# Substitutions in a nanobody against ribonuclease VapC

A serine on a helix of VapC, a ribonuclease from Actinomycetes, offers a hydrogen-bonding hydroxyl beside a patch of leucines. The starting binder, a 114-residue nanobody, approaches this site with its CDR1 and CDR2 loops. All structures and binding effects here are computed, and it would take experiments to confirm them.

Target: MIVVDTSAMVTALRFFGSSGDKIREILSQLKDLAAPSHQAVEIIQAFRSLDRGGTLAADTAHQAIEDYIRLGVRLVDPDIKLVSRVWELRHNLTAYDALFVALAERLDCEFLTGDAKIARSGVARCPVITVETDF

Starting nanobody: QVQLVETGGGLVQPGGSLRLSCTASGFRAVFYRMTWYRQAPGKQRELVAVIGPLSGRTNYTDSVRGRFTISRDNTKNMVYLQMNSLKPEDTAVYYCNVNDGESWGQGTQVTVSS

A model of the two together, with the target as the first chain:
Amino acid sequence: MIVVDTSAMVTALRFFGSSGDKIREILSQLKDLAAPSHQAVEIIQAFRSLDRGGTLAADTAHQAIEDYIRLGVRLVDPDIKLVSRVWELRHNLTAYDALFVALAERLDCEFLTGDAKIARSGVARCPVITVETDF
Amino acid sequence: QVQLVETGGGLVQPGGSLRLSCTASGFRAVFYRMTWYRQAPGKQRELVAVIGPLSGRTNYTDSVRGRFTISRDNTKNMVYLQMNSLKPEDTAVYYCNVNDGESWGQGTQVTVSS
């Protein structure tokens, strides 16, 4: 099992440089992929922004969203215990980021993130793998 | 363990068609460049077709362009080679490969003969 944040997932789906290659190598392992259920909406929003900003053509962005769905990421809804842990983290992380961390802690697994600030915060109680993007 | 299993080979007459399948296990093939190679007796393995990661680009060696089509089904972790208008020169053992790496399957024999 590995929890993957939205920035790492976006990079794996449509960034073909060295960061994307490294993330795709990690995701290709037989570990199940997991994320909080809001990741599906974050993926759609990220590719909408890339289309509107001119980084990707509309058809390419739409195909990336379909590729995400076909990966079969296990989407987990928050419960009282996850929300409690997110609340404990409120002074260090946004609720969005804290929920990824809390889920990885719950699942006793690694957290793959594109954001180096998560590891540097020092608050995660799970192993954090950071692959910074080269946009 | 990374494993690749090729199936769908056989004996066909010139002008015939076959569809080869490559079943990948031990990894998610969707994230990799996948390639079909072939090897005739006494010859080196040669590239036939390639498909890039995800909904990636395809490319072909000149001798098969227009006759062969590589595709993937990411839900089944499979890669296909549709071979049409087969010629005796297409006779070979066909292998699939991940990212041009060291992991090879057993291959599947294609024989095109009158």

Numbering runs sequentially along each chain and follows no antibody scheme. The serine is target S28, which meets binder R28, F31 and Y32 in CDR1. In CDR2, binder L54 lies against target L13, and binder S55 hydrogen-bonds to target D67. Each mutant is made from the current lead, initially this design, and compared with it.

1. F31D is predicted to be deleterious. In the current lead, this CDR1 phenylalanine rests against target R24, L27, S28 and L71, whereas the mutant cannot be placed reliably on the target. Aspartate might seem a partner for R24, but it probably covers the leucines poorly and is costly to strip of water.

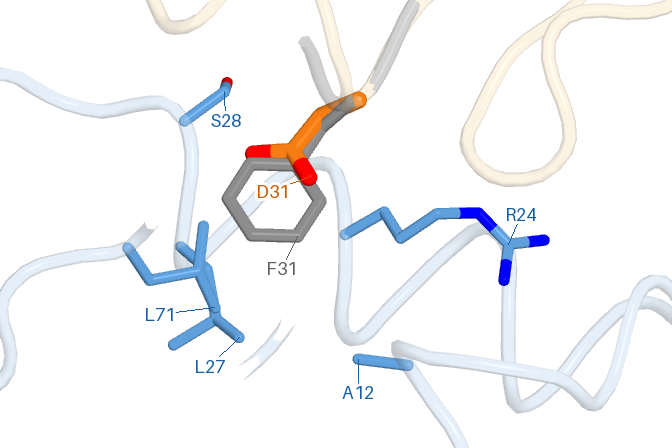
F31D overlaid on the earlier design's pose near target R24, L27, S28 and L71, with the old side chain gray, the new one orange and target residues blue. Here and below, any dashes link polar atoms that lie close in one sampled model; a bond that most other predictions lack is treated as absent in the text.

2. F31T also scores below the current lead, again without a dependable binding mode. Threonine is uncharged, so charge alone cannot account for both results. More likely, neither short side chain replaces the broad nonpolar surface that the ring presents to target L27 and L71.

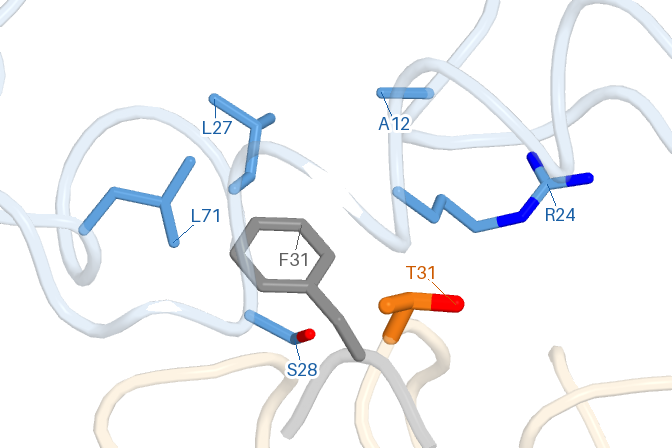
F31T with target R24, L27, S28 and L71.

3. G26I is less likely to bind, by the model. This CDR1 glycine only grazes target L30, and with isoleucine the arrangement of the complex becomes uncertain. So faint a contact does not explain the loss, though the loop may need the backbone freedom of glycine.

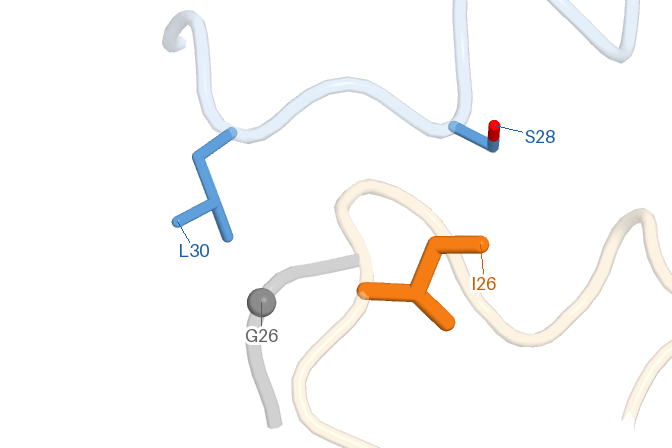
G26I superimposed on the earlier design's pose, beside target S28 and L30.

4. S55D is inferior by the score. The CDR2 serine lies against target Q63 and hydrogen-bonds to D67, while the aspartate mutant has no trustworthy docked position. The substitution removes a hydroxyl donor and would bring two carboxylates together, both plausible penalties.

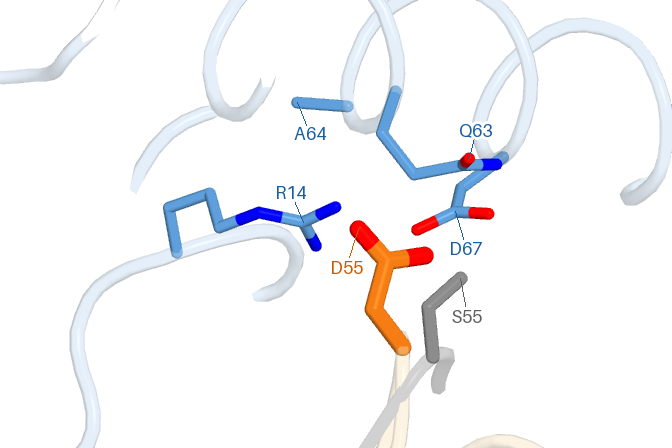
S55D overlaid on the earlier design's pose, with target R14, Q63, A64 and D67.

5. F27L scores below the current lead, which is still the starting design. This CDR1 phenylalanine merely brushes target S28 and L30, yet the model cannot settle on a complex once it becomes leucine. Its contacts offer little explanation; perhaps the ring supports the loop itself.

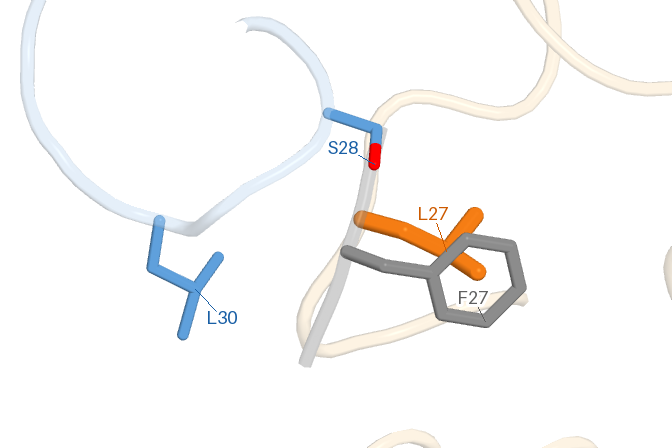
F27L superimposed on the earlier design's pose, near target S28 and L30.

6. L54F is predicted to be strongly beneficial and becomes the current lead. The CDR2 leucine rests only on target L13, whereas phenylalanine spans A12, L13, D67 and L71. The larger, flat side chain appears to fill a mostly nonpolar space between helical residues. Elsewhere, binder V30 comes to rest on target L71. Binder R28 loses its hydrogen bonds to the backbone of target L27 and Q29, and binder S55 meets target Q63 through a hydrogen bond in place of packing.

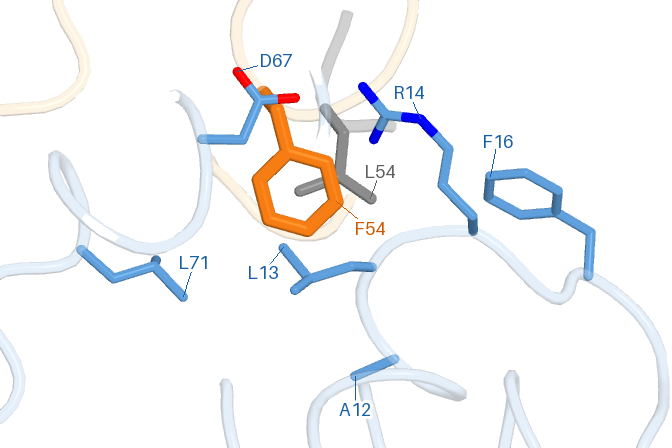
L54F among target A12, L13, R14, F16, D67 and L71.

7. F27L, now made alongside F54, is predicted to be deleterious again. This time the complex is defined, and leucine skims target S28 and L30 just as phenylalanine does. Binder R28 regains its bonds to the target L27 and Q29 backbone, but binder V30 leaves target L71, and binder S55 loses its hydrogen bonds to Q63 and D67. Changes so far away suggest that position 27 influences how the whole nanobody sits.

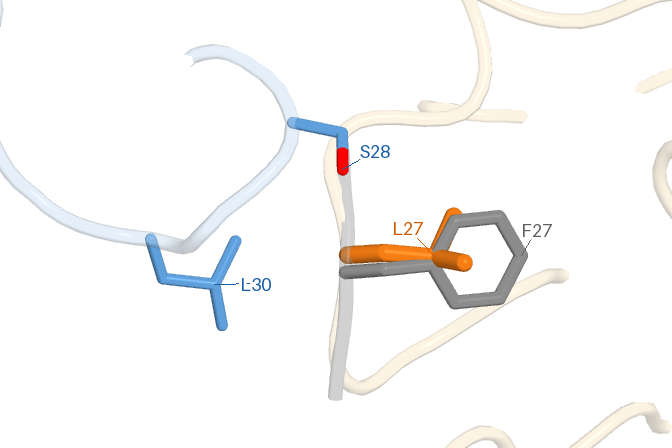
F27L next to target S28 and L30.

8. With R28Q, the nanobody is less likely to bind, by the model. In the current lead, this CDR1 arginine lies against target S28 and the strand residue L33, and hydrogen-bonds to the backbone of K31. Glutamine keeps the packing and the main-chain hydrogen bond with target S28, but trades L33 for L30 and misses K31. Binder V30 also loses target L71. Glutamine probably lacks arginine's combination of reach and hydrogen-bond donors.

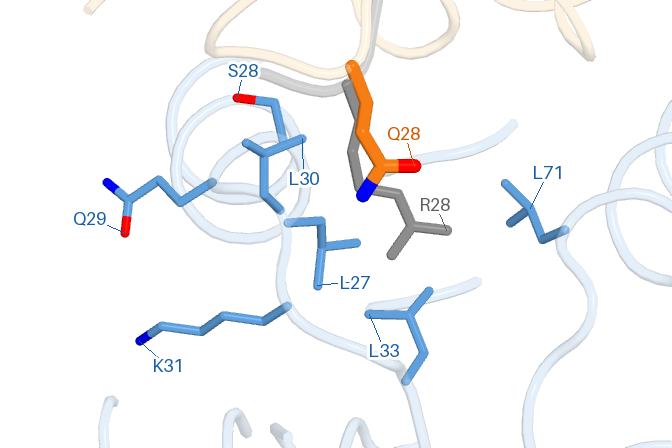
R28Q with target S28, L30, K31 and L33.

9. R28Y scores far below the current lead, and no credible complex emerges. Tyrosine is large, but its rigid ring is unlikely to follow arginine's path past target S28 and L33 to the K31 backbone. Taken with glutamine, it suggests a preference for a long, flexible, positively charged donor, so binder R28 stays.

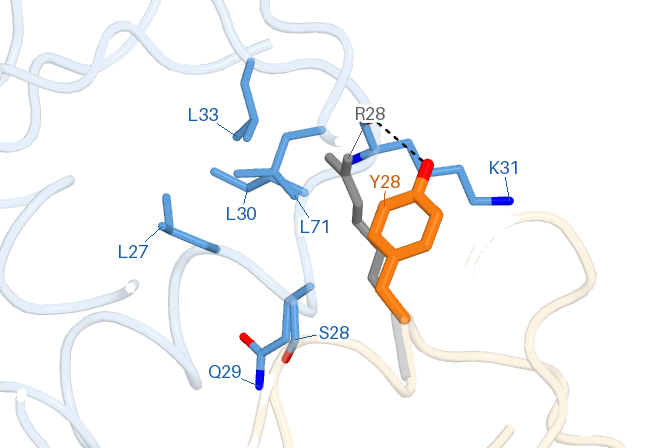
R28Y beside target S28, K31 and L33.

10. S55N is inferior by the score. Serine's hydrogen bonds to target Q63 and D67 give way to glancing contacts with D67 and R70. Binder V30 leaves target L71, and although binder R28 recovers its bonds to the L27 and Q29 backbone, these do not compensate. Asparagine can donate hydrogen bonds, so the difficulty is presumably its size or geometry.

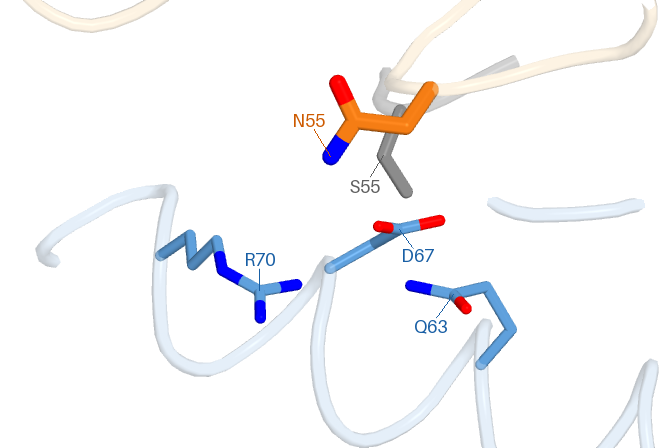
S55N near target Q63, D67 and R70.

11. F31P is predicted to be severely deleterious. The ring that covers target R24, L27, S28 and L71 is gone, and the mutant's placement is unreliable. Like aspartate and threonine, proline offers much less surface. It also constrains the backbone and removes an amide hydrogen, which may further disturb CDR1.

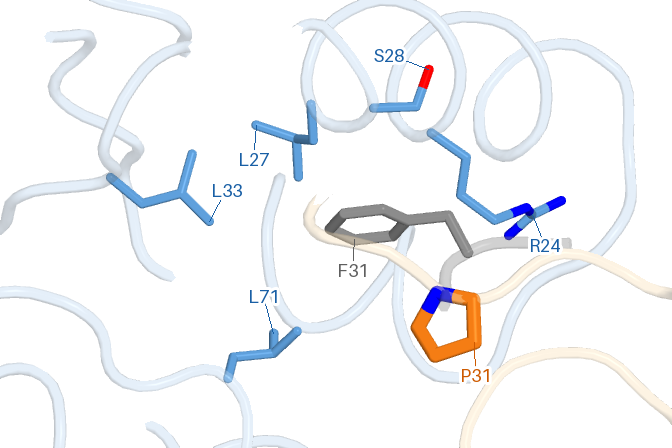
F31P overlaid on the earlier design's pose, with target R24, L27, S28, L33 and L71.

12. F27V scores below the current lead. Valine stays at the fringe of target S28 and L30, so direct contacts again say little. Binder R28 gains a bond to the target L27 backbone and binder Y32 reaches target E25, while binder V30 loses L71. Both aliphatic replacements fall short, consistent with a structural role for the aromatic ring.

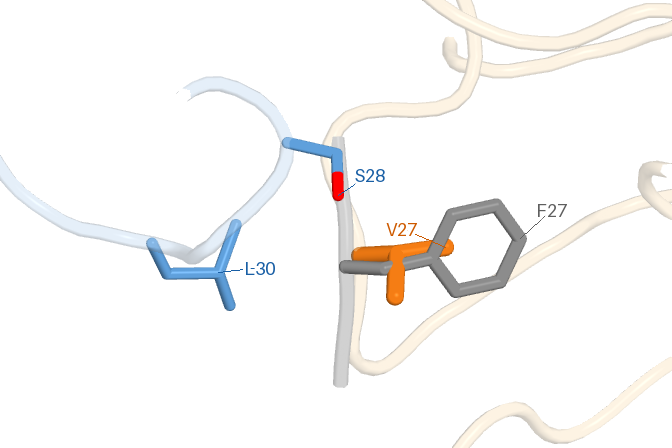
F27V alongside target S28 and L30.

13. F54I is much less likely to bind, by the model. The phenylalanine bridges target A12, L13, D67 and L71, and with isoleucine there is no convincing docked arrangement. Since leucine is also predicted to be far inferior here, hydrophobicity alone seems insufficient. The reach and flat shape of the ring probably matter.

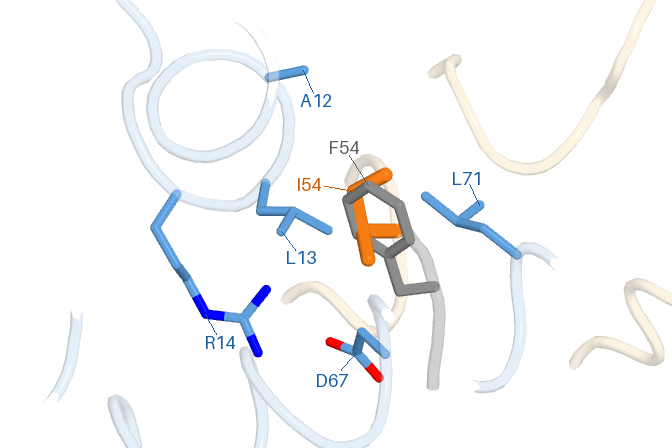
F54I among target A12, L13, R14, D67 and L71.

14. S55M is predicted to be deleterious. Methionine makes only marginal contact with target Q63, D67 and R70, and cannot reproduce serine's hydrogen bonds. Binder R28 again picks up the target L27 and Q29 backbone without rescuing the mutant. Acidic, amide and nonpolar replacements all score lower, which points to a small hydroxyl as the better fit.

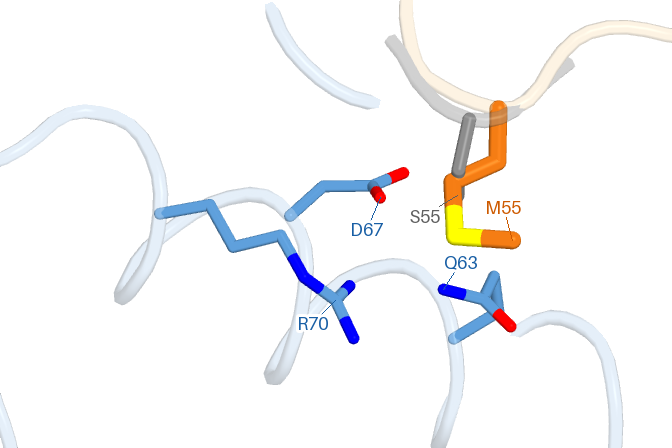
S55M with target Q63, D67 and R70.

15. Y32L is superior by the score and becomes the current lead. The CDR1 tyrosine both rests on target S28 and hydrogen-bonds to it; leucine keeps only the packing. Binder P53 now lies against target R24, binder R28 switches its hydrogen bond from the backbone of target K31 to that of L71, and binder S55 releases Q63. The smaller side chain may let the loops settle more favorably, since the local contact alone does not explain the gain.

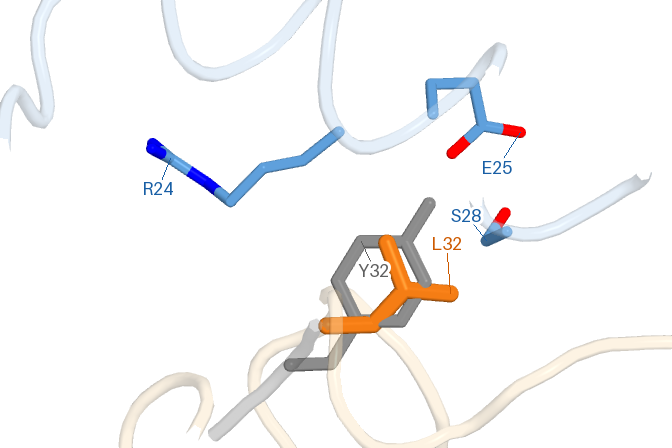
Y32L beside target R24, E25 and S28.

The best design overall is Y32L+L54F, which scores far above the starting nanobody and has a confidently modelled interface.

Final nanobody: QVQLVETGGGLVQPGGSLRLSCTASGFRAVFLRMTWYRQAPGKQRELVAVIGPFSGRTNYTDSVRGRFTISRDNTKNMVYLQMNSLKPEDTAVYYCNVNDGESWGQGTQVTVSS

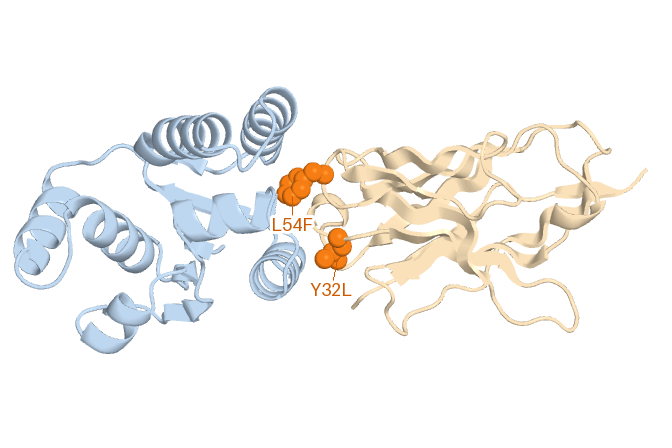
The whole final complex, with VapC pale blue, the nanobody pale orange and the side chains that differ from the start as orange spheres.

For this target, the predictions favor aromatic rings on either side of target L71: binder F31 against R24, L27 and S28, and binder F54 against A12, L13 and D67. Around them, binder P53 rests on target F16 and R24, and leucine is preferred to tyrosine at binder position 32, against target S28. The favored polar partners are the long, flexible binder R28, which engages target S28 and the L71 backbone, and the small binder S55, which hydrogen-bonds to target D67.

The predictions argue against short side chains or proline at binder position 31, leucine or isoleucine at 54, glutamine or tyrosine at 28, and larger or acidic residues at 55. They also favor keeping binder G26 and F27, which hardly meet the target but may shape CDR1. Extra hydrogen bonds to the target L27 and Q29 backbone are a poor guide, since they recur in mutants that score lower.